# Design review: an antibody Fv against a Bacillaceae Hsp90 activator homologue

A loop phenylalanine, flanked by a glutamine and a glutamate, marks this site on the Activator of Hsp90 ATPase homologue 1/2-like C-terminal domain-containing protein from Bacillaceae. All structures and outcomes here are a model's predictions, not laboratory measurements.

Target sequence: MSESNVVQEIKKQATFHAPIEKVWKAVATSDGIAEWFMPNDFKSVEGHQFFIKSQFETSKCEVLTINEPKELSFTWGEFGWIVTFYLEEKEGKTEFTMVHSGWGIPDETIPGTSRTYQTTRNIMDNGWARLVDVSLRKVVERK

Starting Fv: VH: QVQLVQSGAEVKKPGSSVKVSCKASGGSFGHNSSSWVRQAPGQGLEWMGSIELTFRMPNYAQKFQGRVTITADESTSTAYMELSSLRSEDTAVYYCARETITGLEHWGQGTLVTVSS VL: DIQMTQSPSSVSASVGDRVTITCRASQGKSHSVNWYQQKPGKAPKLLIYAASSLQSGVPSRFSGSGSGTDFTLTISSLQPEDFATYYCQQVRYLYTFGQGTKVEIK

A model of the two together, with the target as the first chain:
């Protein structure tokens, strides 16, 4: 049950003019993720621990769910964050959803930063919009 | 390889501001951090702050909080560092550096900023 | 902010000598320390990352070790081109450099 005083998850949706297999490759391989998101050593194996390069340190991540080609999730850092990708194919197109969950209390400072959860969420909300609608789209819709 | 080219040397008066640019070329647009490191004459390296380029999330060393602003323009592959309320002790070479998964691997040529009356 | 303290501040050594530089963090946690080399008039060059991993293109006479609060850079056999200043860098949170160690060849 969500407490009324936690930061709302970020959710971004897009329709990609690309088959689901191509979108899956972009979001569920190390090279694919690195092209639009961040440098990493991801492997598509549940429980695999990997790193992504963040602005302060290499962030620890762990793959939680792999249900190819429909769902991938992983933990991000030590803040409680979870990133989830949902894919659904419709008529040769892919409906893509990204959810970034696990946010804390709005006014509390995220450990290792000078920013609150609310401020960080606002920054990342804009960043996720660009990453999904521009960066990932460019990767998956190129010929 | 990524090449970082910084704006030219500047002479500034105390109390003014300086904005140094750092343009990346010959490489991918970064999902890396862009850091700023300065070095006063005869002194060591001093990290000023960085901006994470994926989310444009800035972070500053406590010493520079309130005086430094670091930004990035992804469309031009250019990062900026602005330091305000300049003093003579801000005379230094200012470096930009791009971080890879290993560390601050790519460095600009440095920009000398001289603060004198 | 974590402070990084290097020692010694300078060292004079002969070609072929083993040189050891230490770096101590003000707070103890398992984390990465990077080492950089800087020659006069030049930008720093990354040598060692993650405390002990050698950056591509760096000679094997350079090595790093340590954990917690204490880290070491070793040059196993000093060469003339190793005349430079060396910096450790704490890479957790707000990156902090040590004050530097100048290596001079006798």
């Amino acid at each position: 049950m969500s407490e009324s005083n936690v930061v709302q998850e970020i959710k971004k949706q897009a329709t990609f003019h690309a088959p689901i297999e191509k979108v899956w490759k972009a979001v569920a391989t190390s090279d694919g993720i690195a092209e639009w998101f961040m440098p990493n050593d991801f492997k598509s194996v549940e429980g695999h621990q990997f790193f992504i390069k963040s602005q302060f340190e290499t962030s620890k991540c762990e793959v939680l769910t792999i249900n190819e080609p429909k769902e991938l999730s992983f933990t991000w850092g030590e803040f409680g964050w979870i990133v989830t990708f949902y894919l659904e194919e419709k008529e040769g197109k892919t409906e893509f959803t990204m959810v970034h969950s696990g946010w804390g209390i709005p006014d509390e400072t995220i450990p290792g930063t000078s920013r609150t959860y609310q401020t960080t969420r606002n920054i990342m909300d804009n960043g996720w919009a660009r990453l999904v609608d521009v960066s990932l789209r460019k990767v998956v819709e190129r010929k | 390889q990524v090449q970082l080219v910084q704006s030219g040397a500047e002479v500034k008066k105390p109390g003014s501001s300086v904005k140094v640019s750092c343009k990346a070329s010959g490489g991918s647009f970064g999902h890396n951090s862009s850091s700023w490191v300065r070095q006063a004459p005869g002194q060591g390296l001093e990290w000023m702050g960085s901006i994470e380029l994926t989310f444009r999330m800035p972070n500053y060393a406590q010493k520079f909080q309130g005086r430094v602003t670091i930004t990035a323009d992804e469309s031009t592959s250019t990062a900026y560092m602005e330091l305000s309320s300049l003093r003579s002790e801000d005379t230094a070479v200012y470096y930009c550096a791009r971080e890879t998964i290993t560390g601050l691997e790519h460095w600009g040529q440095g920009t000398l900023v001289t603060v004198s009356s | 902010d974590i402070q990084m303290t290097q020692s010694p501040s300078s060292v004079s050594a002969s070609v072929g000598d083993r040189v050891t530089i230490t770096c101590r963090a003000s707070q103890g946690k398992s984390h990465s320390v990077n080492w950089y080399q800087q020659k006069p008039g030049k930008a720093p060059k990354l040598l060692i990352y993650a405390a002990s991993s050698l950056q591509s293109g760096v000679p094997s006479r350079f090595s790093g070790s340590g954990s917690g609060t204490d880290f070491t850079l070793t040059i196993s056999s000093l060469q003339p081109e190793d005349f430079a200043t060396y910096y450790c860098q704490q890479v957790r949170y707000l990156y902090t450099f040590g004050q530097g160690t100048k290596v001079e060849i006798k």

Numbering is sequential along each chain. At the start, CDR-L3 meets that phenylalanine, target Phe56, while CDR-H2 covers a hydrophobic patch around target Trp128. Each variant is built on and compared with the reference, the best design so far.

## CDR-H2 and the target's Phe56 loop

Heavy-chain M57W with light-chain Y95V underperforms in silico. In the reference, the CDR-H2 methionine lies against target Gln55, Arg115, Thr120 and Met124, and the CDR-L3 tyrosine against Phe56. The variant cannot be placed reliably, so crowding by tryptophan and loss of aromatic contact both remain possible causes.

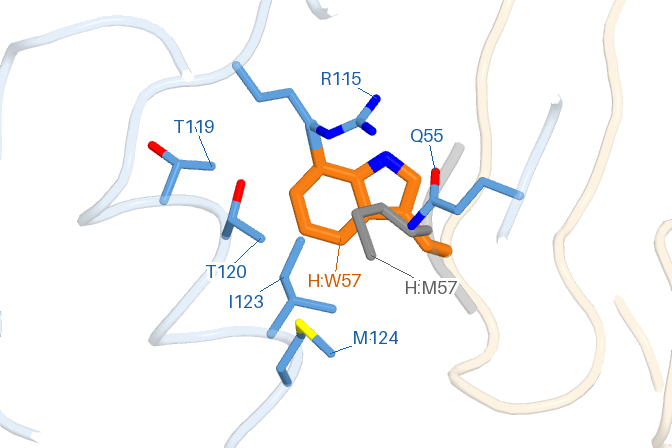
Heavy-chain M57W near target Gln55, Arg115 and Met124, with the old side chain gray, the new one orange and target residues blue. In every panel, a dashed line is a polar contact in that particular model; the text counts only contacts that most of the models share.

Heavy-chain S50Y/E52H leaves predicted binding about level. In CDR-H2, Tyr50 hydrogen-bonds to the backbone of target Gln55 and Phe56, where serine had no lasting contact. Heavy-chain His52 keeps target Gln55 and adds Met38, Ser54 and a bond to the Lys53 backbone. The extra contacts bring no clear benefit, and the reference stays.

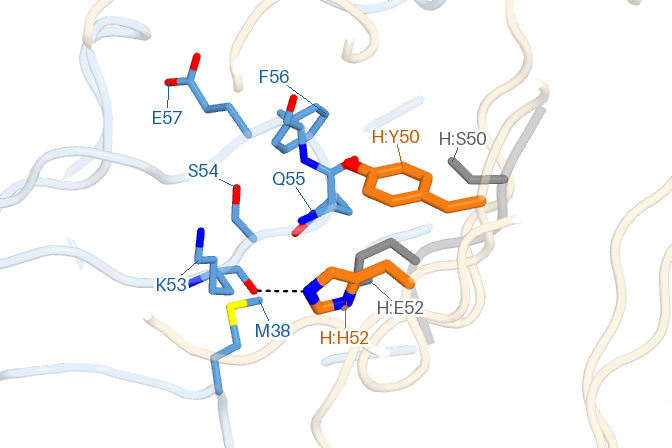
Heavy-chain S50Y/E52H beside target Met38, Lys53, Gln55 and Phe56.

Heavy-chain F55H/R56K with light-chain R92D is predicted to bind far worse, and its pose is uncertain. The original heavy-chain Phe55 nestles among target Phe37, Met38, Trp76, Met124, Gly127, Trp128 and Leu131. Polar histidine probably suits that patch poorly, although the other mutations, near target Arg130 and Glu57, may contribute.

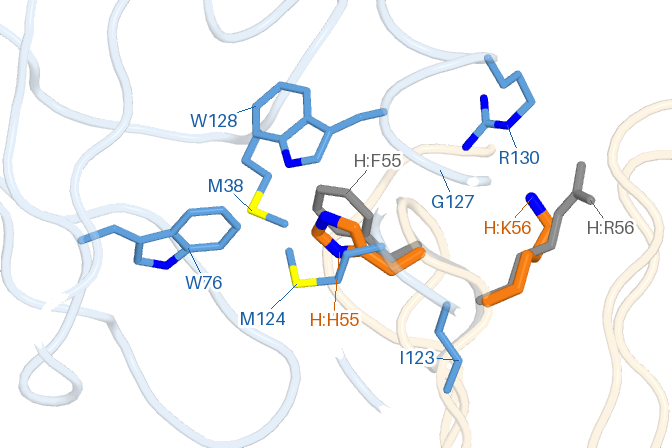
Heavy-chain F55H/R56K laid onto the reference pose, near target Trp76, Trp128 and Arg130.

## CDR-L3 and CDR-H3

With heavy-chain P58T and light-chain Y93F, the modelled interaction gets stronger, and both are carried forward. The CDR-H2 backbone bond to target Arg115 is unchanged. Where the CDR-L3 tyrosine rested on target Gly112, phenylalanine also reaches Phe56, Phe79 and Thr113 and forms a backbone-to-backbone hydrogen bond with Phe56. Losing the hydroxyl plausibly lets the ring settle between these loops.

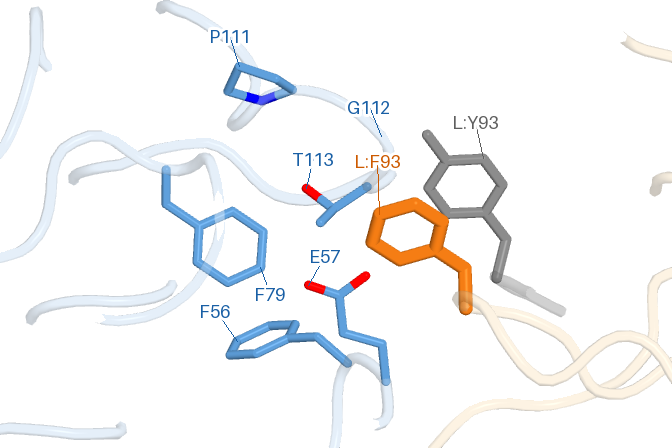
Light-chain Y93F among target Phe56, Phe79, Gly112 and Thr113.

Heavy-chain N32H/I101L outperforms the reference in silico and replaces it. Position 32 in CDR-H1 only grazes target Pro39 either way. In CDR-H3, leucine keeps isoleucine's contacts with target Asn40, Phe51, Ile52 and Lys53 and adds Asp41. Its different branching may fit better, though neither mutation is tested alone.

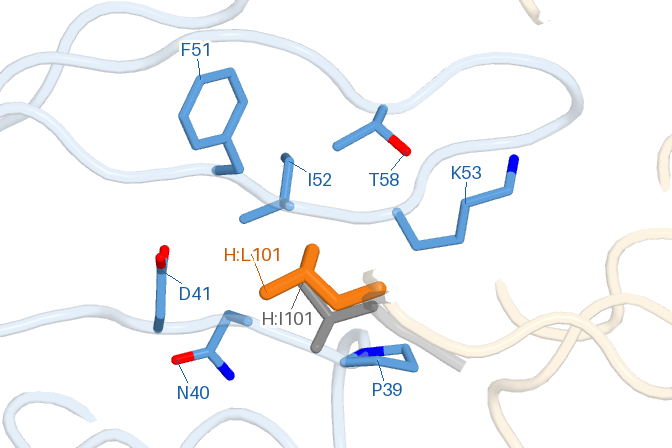
Heavy-chain I101L against target Asn40, Asp41, Phe51 and Lys53.

## Around target Phe37 and Gly112

Heavy-chain T54I with light-chain F93Y makes the modelled interaction much weaker. Isoleucine preserves the CDR-H2 packing but lacks the hydroxyl that bonds to the target Phe37 backbone. The restored tyrosine keeps only target Phe56 and Thr113 and loses the backbone bond. Either loss could matter.

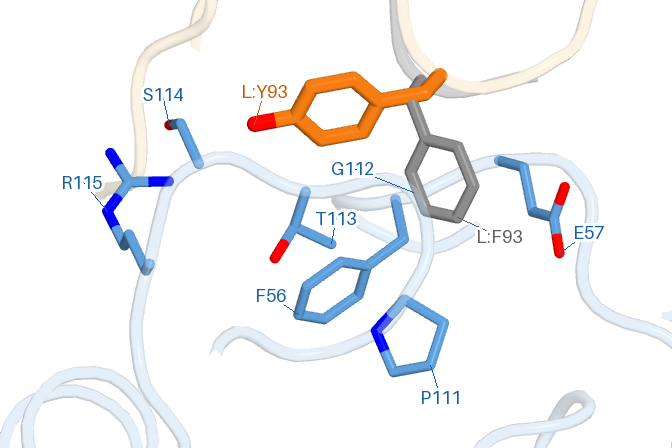
Light-chain F93Y near target Phe56, Gly112 and Thr113.

Heavy-chain S33L/T54V is predicted to bind worse. In CDR-H1, leucine leans on target Lys53 and Gln55, where serine made only glancing contact. Valine is shaped like threonine but gives up both the hydrogen bond and the packing with target Phe37, which suggests the hydroxyl is useful.

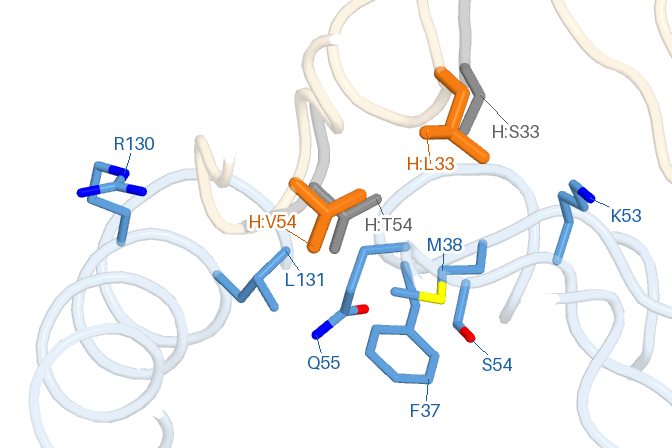
Heavy-chain S33L/T54V with target Phe37, Lys53, Gln55 and Leu131.

Heavy-chain H31N/N59S with light-chain F93L underperforms in silico. The CDR-H1 asparagine trades histidine's contacts with target Glu35, Trp36 and Phe37 for a bond to the Ala34 backbone. The CDR-H2 serine loses a hydrogen bond to target Arg115, and the CDR-L3 leucine retains only Gly112. These effects cannot be separated.

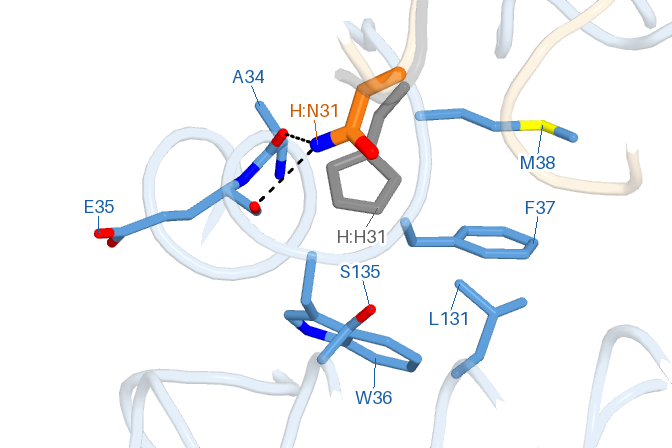
Heavy-chain H31N beside target Ala34, Glu35, Trp36 and Phe37.

Pairing heavy-chain T100G with light-chain F93L weakens the modelled interaction sharply. Leucine again holds only target Gly112, while CDR-H3 position 100 skims Lys53 before and after. The contacts do not explain why this drop exceeds the previous one, though glycine may loosen the loop.

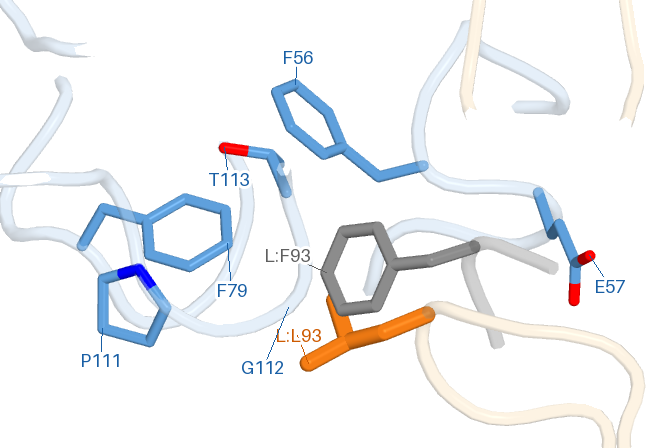
Light-chain F93L among target Phe56, Phe79 and Gly112.

Heavy-chain T54K/F55V/T100S underperforms by a wide margin in silico and yields no dependable pose. Valine is probably too small to replace the ring against target Trp128, and lysine brings a charge to where threonine met Met38 and Leu131. Heavy-chain Thr100 had little contact to lose.

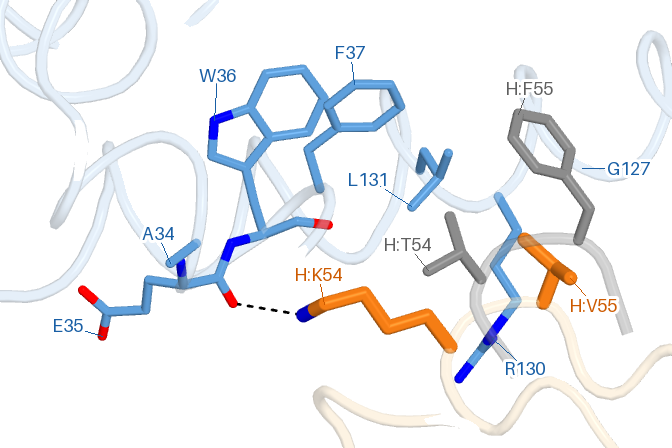
Heavy-chain T54K/F55V near target Phe37, Gly127, Arg130 and Leu131.

Predicted binding is far worse for heavy-chain M57S with light-chain F93T. No trustworthy pose emerges. Both mutations substitute small polar side chains for large hydrophobic ones, presumably sacrificing methionine's packing on target Gln55, Arg115 and Ile123 and the ring's fit beside Phe56 and Phe79.

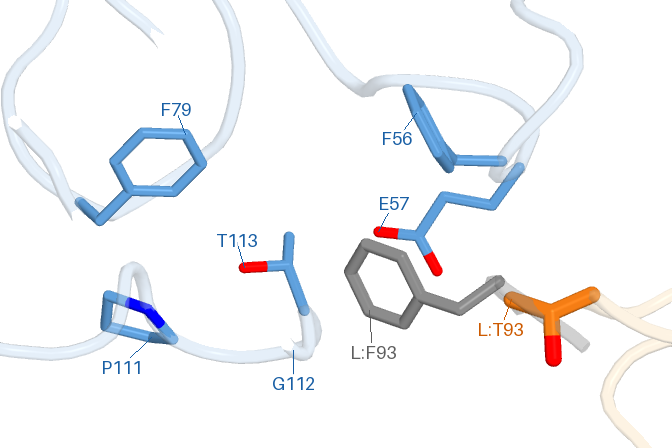
Light-chain F93T near target Phe56, Phe79 and Thr113.

## The target's Trp36 helix and Lys53 strand

Heavy-chain S28G/H31Q with light-chain V33L is predicted to bind better and becomes the reference. The CDR-H1 glutamine lies along target Glu35, Trp36 and Phe37 without histidine's hydrogen bonds to the backbone. The other mutated positions, in CDR-H1 and CDR-L1, make no persistent contact. The contacts leave the gain unexplained; loop shape may play a part.

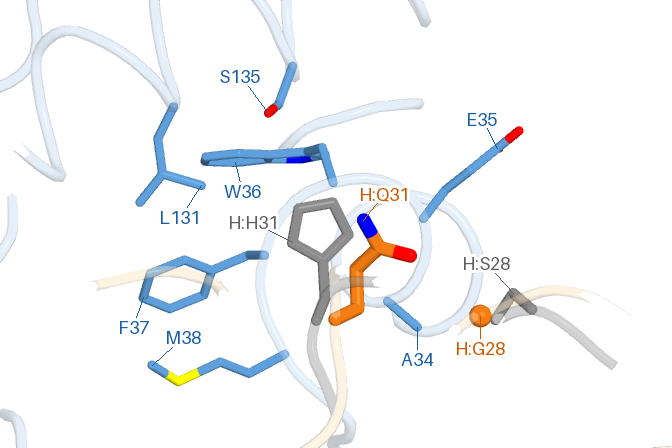
Heavy-chain S28G/H31Q with target Glu35, Trp36 and Phe37.

The modelled interaction gets much weaker with heavy-chain E52Q/L101H. Histidine loses leucine's contacts with target Ile52 and Lys53, suggesting that a flat polar ring fits this strand poorly. Glutamine keeps target Gln55 and adds Ser54, but removes a negative charge. Since the earlier variant containing E52H tolerates that removal, L101H is the likelier cause.

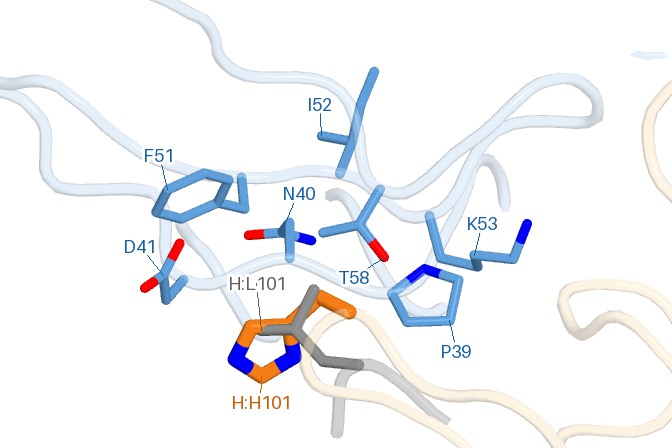
Heavy-chain L101H beside target Asn40, Phe51, Ile52 and Lys53.

## The light-chain rim and the target's basic residues

Light-chain S32K/S53N/L94I performs about the same in silico and is not kept. The CDR-L1 lysine just brushes target Phe51 and Thr58, where serine had no regular partner. The CDR-L2 and CDR-L3 positions remain without stable contact, consistent with a peripheral role.

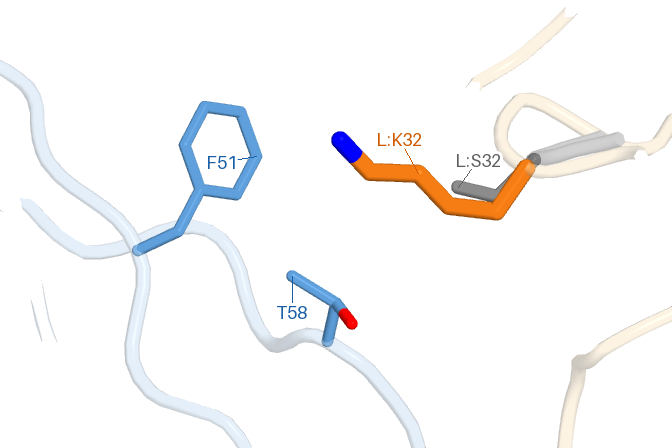
Light-chain S32K near target Phe51 and Thr58.

Heavy-chain R56K/M57I with light-chain F93D is predicted to bind far worse. Lysine eases a close approach of like charges at target Arg130, but isoleucine drops methionine's contacts with Phe56 and Arg115. Aspartate keeps none of the CDR-L3 ring's contacts, and light-chain Arg92 loses its salt bridge to target Glu57. An acid probably sits badly beside that glutamate and the nearby aromatics.

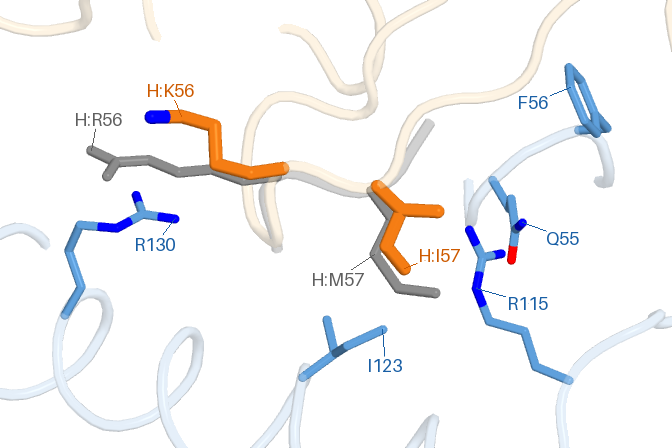
Heavy-chain R56K/M57I with target Gln55, Arg115, Ile123 and Arg130.

Heavy-chain S33T/T100D underperforms the reference in silico. Threonine gains only marginal contact with target Lys53 and Ser54, and aspartate forms no salt bridge with Lys53 despite its complementary charge. The contacts offer no clear reason for the decline.

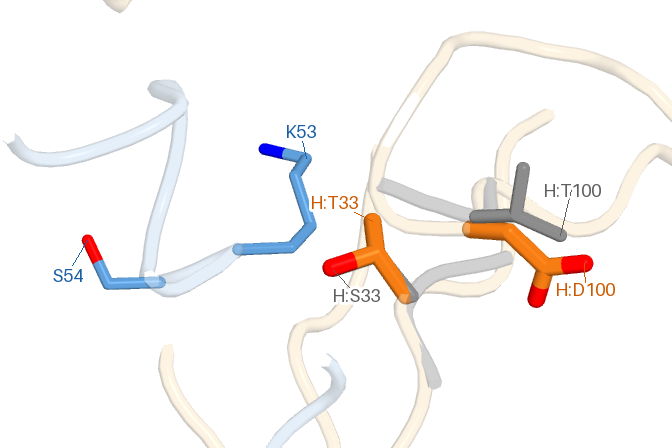
Heavy-chain S33T/T100D beside target Lys53 and Ser54.

## The whole interface

The best design carries heavy-chain S28G/H31Q/N32H/P58T/I101L and light-chain V33L/Y93F. It is predicted to bind far better than the starting Fv, with a confidently modelled interface.

Final Fv: VH: QVQLVQSGAEVKKPGSSVKVSCKASGGGFGQHSSSWVRQAPGQGLEWMGSIELTFRMTNYAQKFQGRVTITADESTSTAYMELSSLRSEDTAVYYCARETLTGLEHWGQGTLVTVSS VL: DIQMTQSPSSVSASVGDRVTITCRASQGKSHSLNWYQQKPGKAPKLLIYAASSLQSGVPSRFSGSGSGTDFTLTISSLQPEDFATYYCQQVRFLYTFGQGTKVEIK

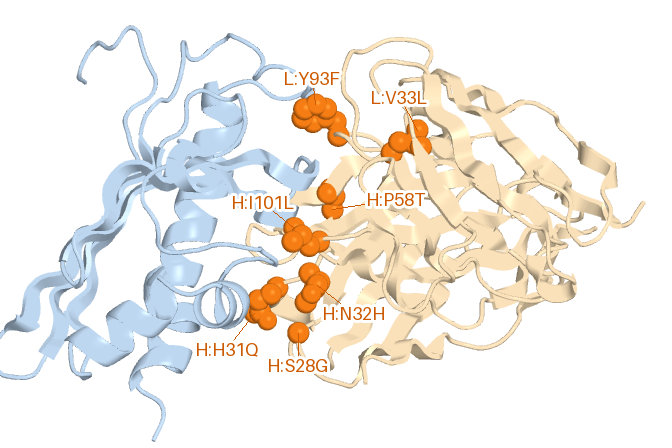
The final complex, with the target pale blue, the binder pale orange and side chains that differ from the start as orange spheres.

The predictions favor three hydrophobic anchors, each inferred from variants with several mutations. Heavy-chain Phe55 fills the patch around target Trp128, light-chain Phe93 sits between the target's Phe56, Phe79 and Gly112 loops, and heavy-chain Leu101 covers the target strand from Phe51 to Lys53.

Around them, the models prefer heavy-chain Gln31 along target Trp36, flexible heavy-chain Met57 beside target Arg115, and small heavy-chain Thr54 against target Phe37, although the threonine's hydrogen bond is absent from the final model. Salt bridges join heavy-chain Glu74 to target Arg130, heavy-chain Glu99 to target Lys53, and light-chain Arg92 to target Glu57 and Glu78.

The predictions argue against making any anchor smaller or more polar, and at light-chain position 93 they favor phenylalanine even over tyrosine or leucine. They also discourage bulkier or purely aliphatic replacements for heavy-chain Thr54, and give no reason to add contacts for their own sake.